Biochemist: Our starting design is an 83-residue minibinder against a DUF3617 domain-containing protein from an unclassified Sphingopyxis.

Target: MHSAAFLIPLAFAGAAAASAPGPQAGKWTHVTQLVSADIPGVPETLIRAADTRAPRTSCLTAKQAADTPQILLYAPGATCSSRSYTLAAGKIRGQSLCRIKDLPTPVKTVTTGTYSAKGYSTRSVTTGTRGGRPLKVVTASSGKWLGSACR

Starting design: GKRTMAEARRQLPQAIRDLMEDLKLRLVLLDPGDGNDPLASDSPEAREHIKGDMVGILMERFPELPEEEIKRRLQAIWDEAFA

This is the structural model for those sequences.
Amino acid sequence: MHSAAFLIPLAFAGAAAASAPGPQAGKWTHVTQLVSADIPGVPETLIRAADTRAPRTSCLTAKQAADTPQILLYAPGATCSSRSYTLAAGKIRGQSLCRIKDLPTPVKTVTTGTYSAKGYSTRSVTTGTRGGRPLKVVTASSGKWLGSACR
Amino acid sequence: GKRTMAEARRQLPQAIRDLMEDLKLRLVLLDPGDGNDPLASDSPEAREHIKGDMVGILMERFPELPEEEIKRRLQAIWDEAFA
């Protein structure tokens, strides 16, 4: 009796569901945290300063959830000449090119992460220049569905 | 050379404004969608830490000036900018 007792650890091995439901319509909260930054001319103490901002909220309409769920990931108020985001099979991949008020050239942000009906988690790398020197900012963002009513 | 207290005092306000612009840049890069007025955040604990860090930087840059004068001038310029 030499049963294959070693098969138990693989009970959920398999097809991580190849598609996950898209983000649900409704109210979402969003949190972004600084992972690291190199911003030319900005003092290191100021880079490391506590930076927890209040979570922001947004509404994802039923039409957006069906047709353009990537809008959930857009920074409101940013002026971007391009945005290309893909949500498929539970994965987020995207990039954007955006102007920042005090920078002469746009910054590029590359985003990777995961999503579900009720949440997302991303990591973004933003690159650009300030005064001819490279800048790089790495952030981690998460979102959580709060309910179907956007108020 | 060696800077007088009077010269340091004259330079302090612009150094504070420059440091505030550096802070705003950092905050906008962290969360561009909130960038119009990032220091108006409703996180008072983060504001106090940031002001404390700015005082530390300014004390290093202006050793000629008392800490309380630096704090007072920073607070005045901060209040003016975010009134």

How does it sit?

Structural biologist: Binder helix 1 lies across hydrophobic target residues, including Ile39, Leu46 and Val137, while helix 2 meets the target's Pro43, Thr45 and Ala50. All structures and outcomes here are computed, with no binding measurements behind them.

Biochemist: Take each mutant against the incumbent, the best design so far. Binder Gly35, in a loop, has no steady target contact. Is G35Q expected to keep, gain or lose binding?

Structural biologist: Likely to gain, so it becomes the incumbent. Glutamine hydrogen-bonds to the target backbone at Arg99 and Lys101 and touches Ile100, probably giving the loop a foothold.

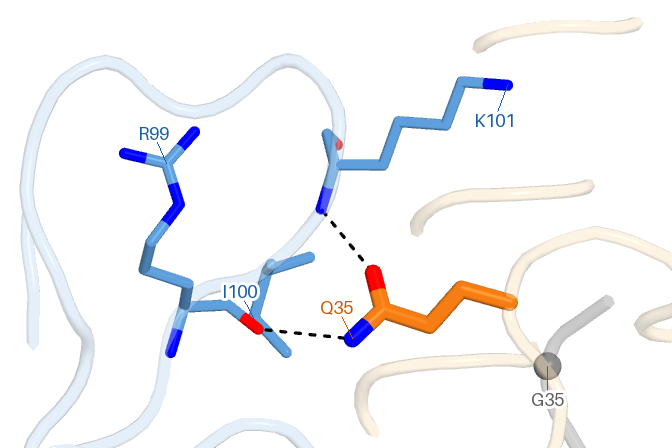
G35Q near target Arg99, Ile100 and Lys101, with the old residue gray, the new orange and the target blue. Here and below, any dashes link polar atoms that lie close in one sampled model; some don't hold up in repeat predictions, and the text doesn't count them.

Biochemist: Binder Arg61, in helix 2, grazes target Pro43. Would you predict a stronger or weaker binder with R61W?

Structural biologist: Neither, so the incumbent stays. Tryptophan rests on Pro43, but binder Asp53 loses target Thr45, perhaps cancelling any benefit.

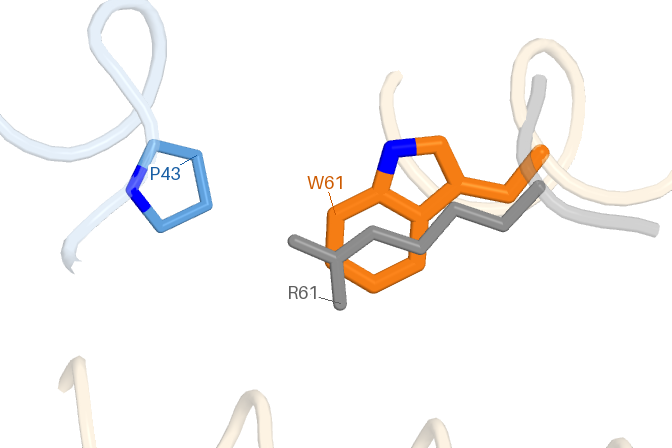
R61W beside target Pro43.

Biochemist: Nearby, binder Ile57 contacts target Pro43, Thr45 and Leu46. Does I57F compromise predicted recognition?

Structural biologist: Yes, severely. No reliable pose emerges, so I can only suspect that the aromatic ring is too bulky here.

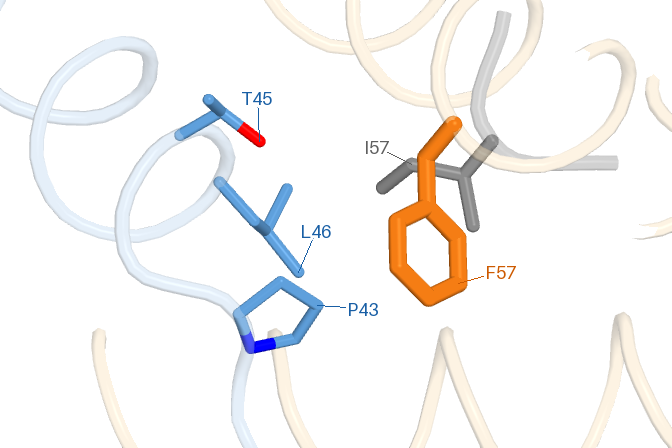
I57F with target Pro43, Thr45 and Leu46.

Biochemist: In helix 1, binder Asp22 touches target Val42 and Pro43 and forms a salt bridge with Arg130. Does D22E weaken the modelled interaction?

Structural biologist: Yes, greatly. Glutamate keeps the packing but loses the bridge, and helix 2 loses contacts with target Pro43 and Thr45. The longer side chain may place its charge badly.

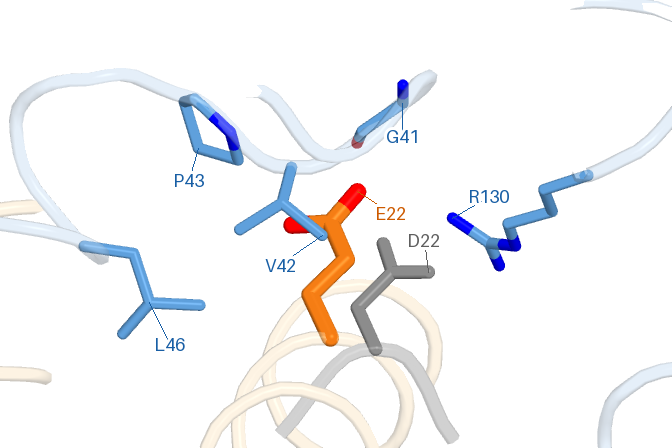
D22E with target Val42, Pro43 and Arg130.

Biochemist: Does D22N, at that same bridging aspartate, enhance predicted binding?

Structural biologist: No, it is about level, so aspartate stays. Asparagine touches target Val42 and hydrogen-bonds to Arg130 and the Gly41 backbone, suggesting that the charge is dispensable.

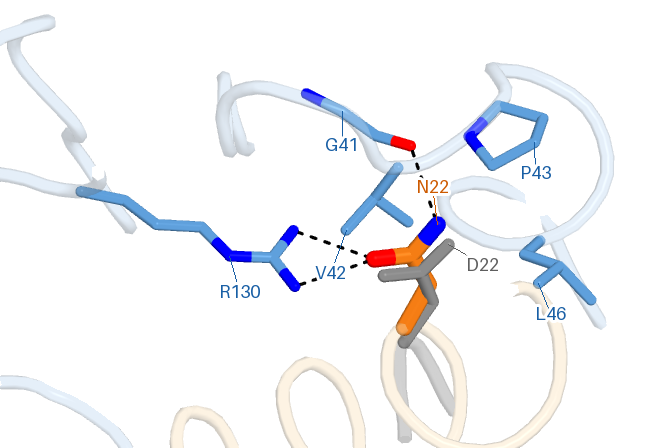
D22N with target Gly41, Val42 and Arg130.

Biochemist: Binder Asp53, in helix 2, lies against target Thr45. Should we expect D53V to keep, gain or lose binding?

Structural biologist: Likely to gain, and it carries forward. Valine meets target Thr45 and Ala49, binder His49 and Ile50 gain contacts on that helix, and binder Asp31 pairs with target Arg56. A nonpolar side chain probably suits this methyl-rich patch better than a carboxylate.

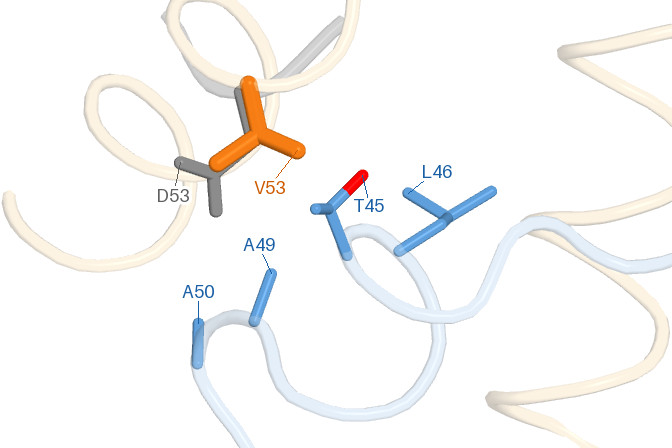
D53V against target Thr45 and Ala49.

Biochemist: Binder Arg26, in helix 1, touches target Ile39 and Ile47 and hydrogen-bonds to the backbone of Leu46 and Ile47. Would you predict R26V to be stronger or weaker?

Structural biologist: Stronger in the model, making it the incumbent. Valine gives up those hydrogen bonds and nestles against target Ile39, Ile47 and Ala50. Removing a large, charged group from hydrophobic surroundings may outweigh the loss.

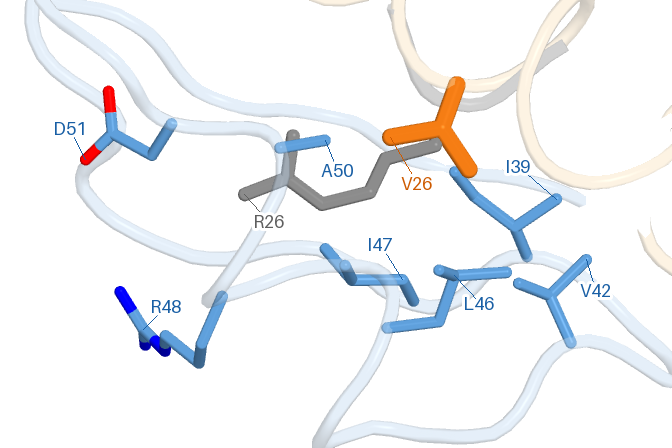
R26V among target Ile39, Ile47 and Ala50.

Biochemist: Binder His49, in helix 2, contacts target Ala49. Does H49M compromise recognition?

Structural biologist: No, predicted recognition is unaffected, and histidine stays. Methionine meets target Thr52 instead, apparently an even trade.

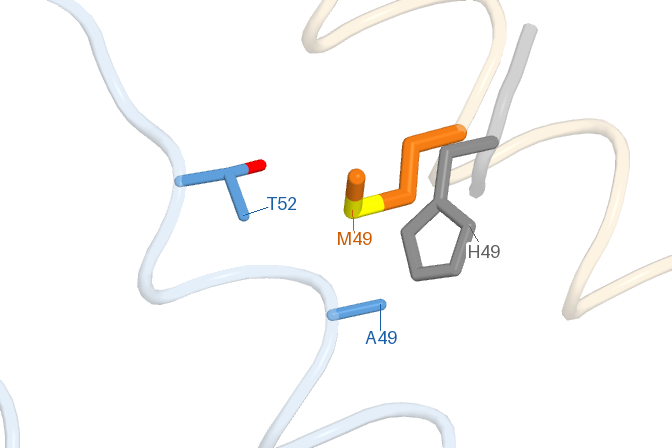
H49M with target Ala49 and Thr52.

Biochemist: Binder Leu29, in helix 1, reaches target Ile39, Leu135 and Val137. Does L29A weaken the interaction?

Structural biologist: Yes, it is predicted to weaken. Of those partners alanine keeps only Val137, and the pose shifts. Leucine's bulk probably anchors the helix.

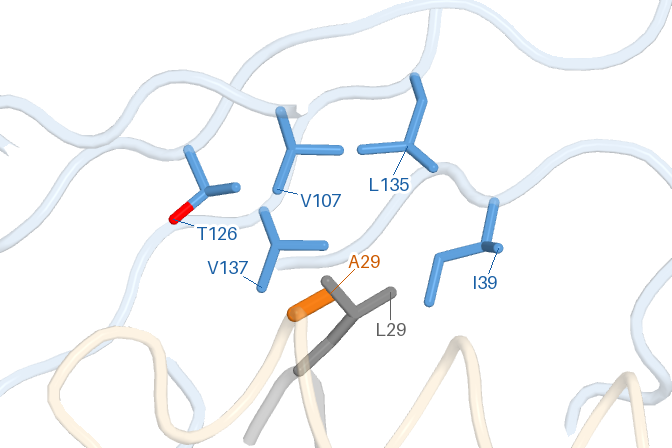
L29A facing target Ile39, Leu135 and Val137.

Biochemist: Binder Asp22 still touches target Val42 and pairs with Arg130. Does D22W enhance binding?

Structural biologist: No, computed binding is similar, so the incumbent stands. Tryptophan covers target Val42 and Pro43, perhaps compensating for the missing salt bridge.

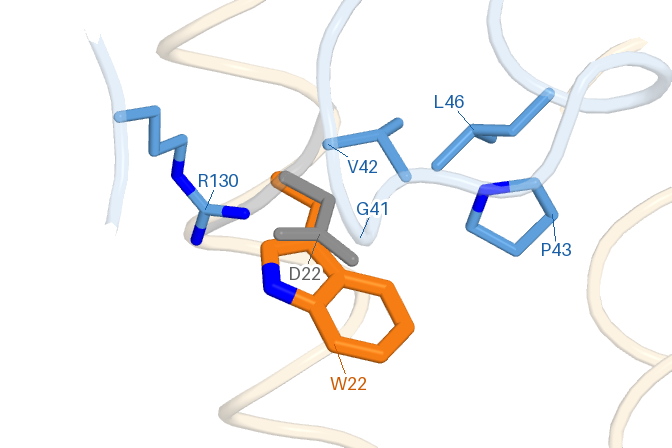
D22W with target Val42, Pro43 and Arg130.

Biochemist: Binder Gln35 now rests on target Ala78. Is Q35Y expected to keep, gain or lose binding?

Structural biologist: Likely to keep it, and glutamine stays. Tyrosine touches target Ala78, Cys98 and Ile100, and the loop gains hydrogen bonds to the target backbone. Why these bring no advantage is unclear.

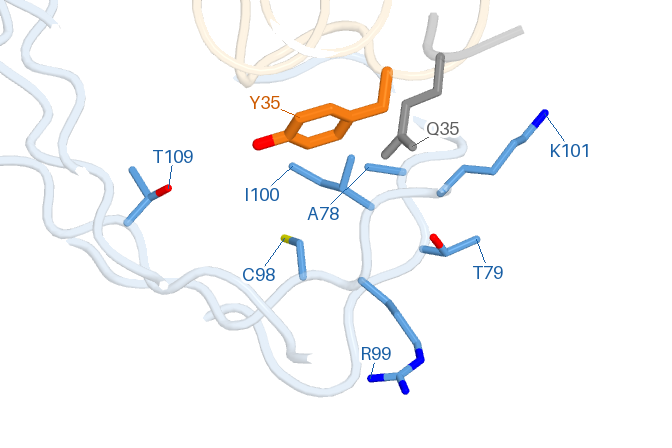
Q35Y near target Ala78, Cys98 and Ile100.

Biochemist: Return to binder Asp22, against target Val42 and Arg130. Would D22Y make a stronger or weaker binder?

Structural biologist: Neither; the prediction is comparable, and aspartate remains. Like tryptophan, tyrosine lies over target Val42 and Pro43, plausibly exchanging charge pairing for packing.

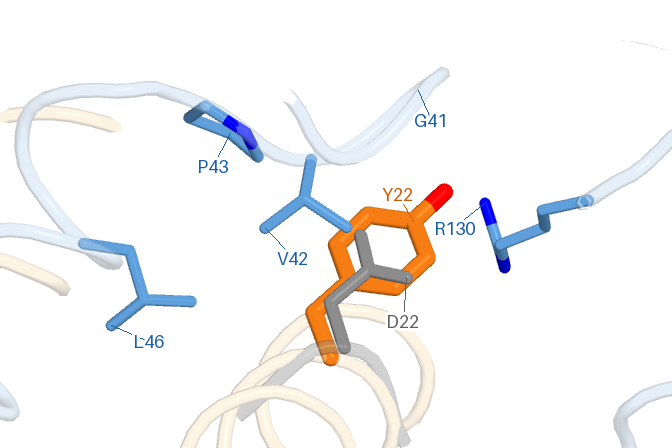
D22Y with target Val42, Pro43 and Arg130.

Biochemist: Binder Lys24, in helix 1, has no consistent target partner. Does K24R compromise recognition?

Structural biologist: No, modelled recognition holds level, and lysine stays. Arginine reaches target Lys101, but contact between like charges probably offers little.

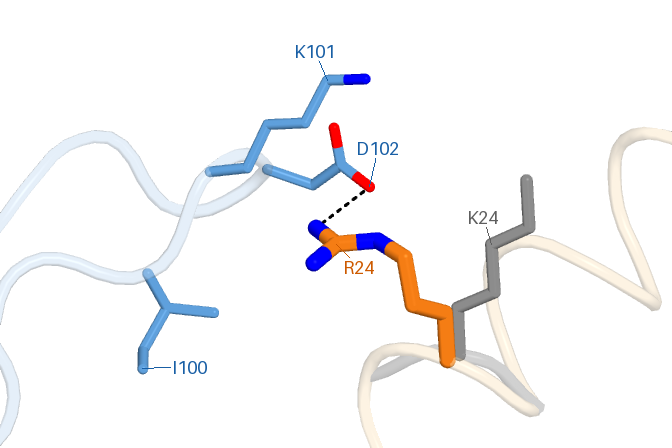
K24R near target Ile100, Lys101 and Asp102.

Biochemist: Binder Asp31, in the loop, now only brushes target Arg56. Does D31G weaken the interaction?

Structural biologist: No, it is predicted to tighten, and glycine is kept. It merely grazes target Thr32, so contacts don't explain this. Extra backbone freedom might help the loop settle.

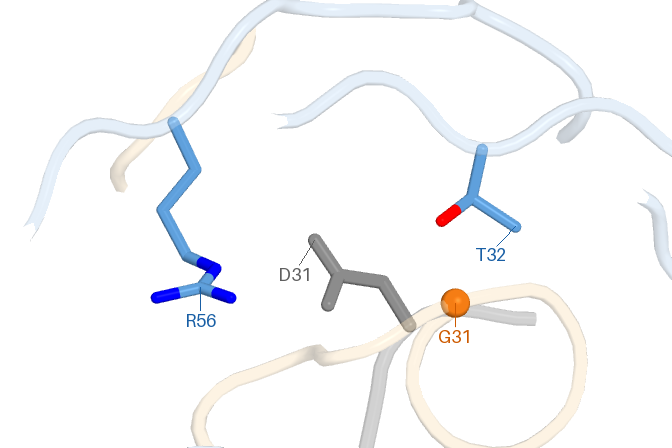
D31G with target Thr32 and Arg56.

Biochemist: Binder Leu30, in helix 1, meets target Leu34, Ala50 and Asp51. Does L30I enhance binding?

Structural biologist: No, expected binding is unaltered, so leucine stays. Isoleucine keeps those partners and adds target Thr139; the isomers seem to fit equally well.

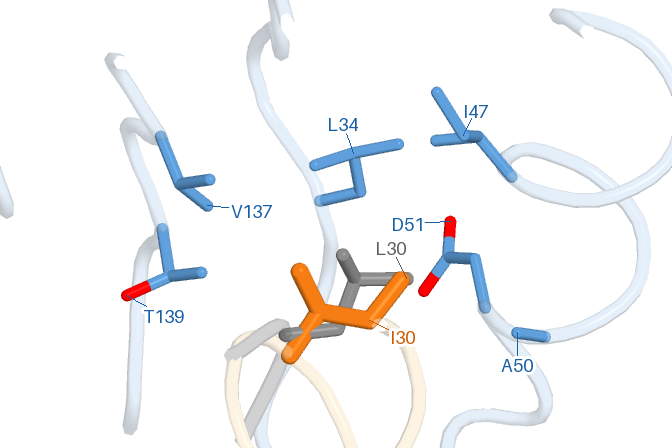
L30I among target Leu34, Ala50, Asp51 and Thr139.

Biochemist: Binder Val26 contacts target Ile39, Val42, Ile47 and Ala50, while binder loop residue Asp42 hydrogen-bonds to target Thr52. Is V26S/D42L expected to keep, gain or lose binding?

Structural biologist: Likely to gain, and both carry forward. The new residues only skim those partners, but binder Leu25 gains target Ile39 and binder Met54 gains target Leu46, while some other contacts disappear. The helices may seat better, though neither substitution can be credited alone.

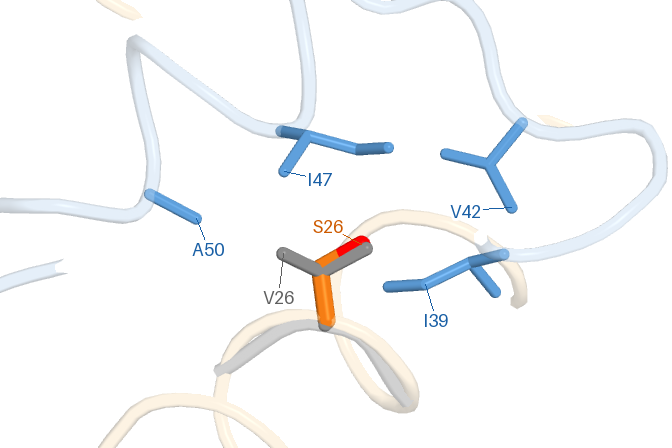
V26S with target Ile39, Val42, Ile47 and Ala50.

Biochemist: Binder Leu19, in helix 1, leans on target Pro43. Would you call L19I stronger or weaker?

Structural biologist: Neither, by prediction, so leucine remains. Isoleucine just brushes target Leu46, suggesting that exact shape matters little here.

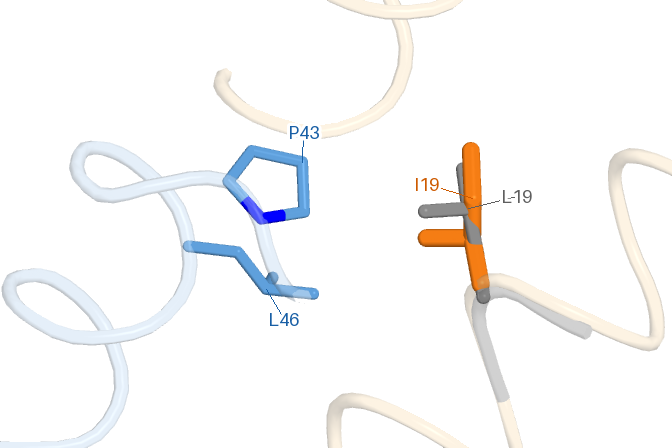
L19I near target Pro43 and Leu46.

Biochemist: In helix 1, binder Leu27 touches target Ala50, and binder Leu30 touches target Leu34, Ala50 and Asp51. Does L27T/L30M compromise recognition?

Structural biologist: Yes, predicted recognition suffers, and both leucines stay. Threonine scarcely reaches Ala50, while methionine retains its predecessor's partners. Either reduced hydrophobic contact or methionine's flexibility could be responsible.

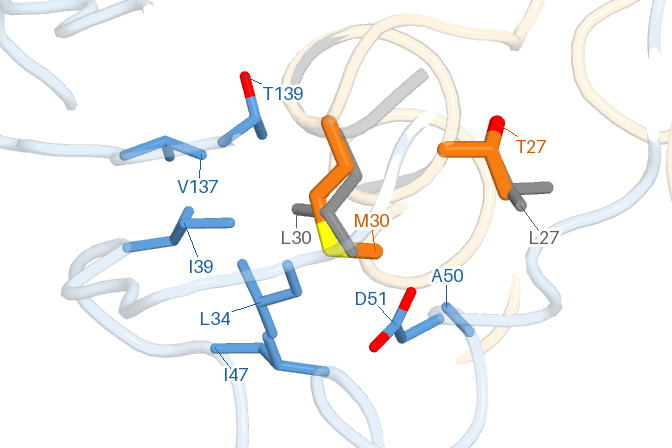
L27T/L30M with target Leu34, Ala50 and Asp51.

Biochemist: Which design is best overall?

Structural biologist: The one carrying V26S on top of R26V, together with D31G/G35Q/D42L/D53V. It is predicted to bind far better than the start, with a confidently modelled interface.

Its sequence: GKRTMAEARRQLPQAIRDLMEDLKLSLVLLGPGDQNDPLASLSPEAREHIKGVMVGILMERFPELPEEEIKRRLQAIWDEAFA

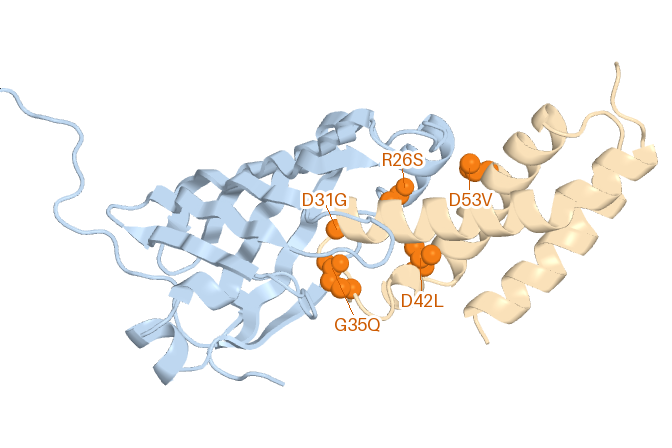
The final complex, with the target pale blue, the binder pale orange and side chains differing from the start as orange spheres.

Biochemist: What does this target want from a binder?

Structural biologist: The predictions favor a largely aliphatic face. On binder helix 1, Leu25 and Leu29 cover target Ile39, with Leu29 extending to target Leu135 and Val137, while binder Leu27 and Leu30 meet target Ala50. On helix 2, they favor valine over aspartate at 53, against target Thr45 and Ala49, and isoleucine at 57, against target Pro43.

They also favor something smaller than arginine at binder position 26, best as serine alongside Leu42, plus glycine at 31 and glutamine or tyrosine at 35. Position 22, facing target Val42 and Arg130, accepts aspartate, asparagine, tryptophan or tyrosine. They disfavor alanine at 29, the L27T/L30M pair and, most sharply, glutamate at 22 and phenylalanine at 57.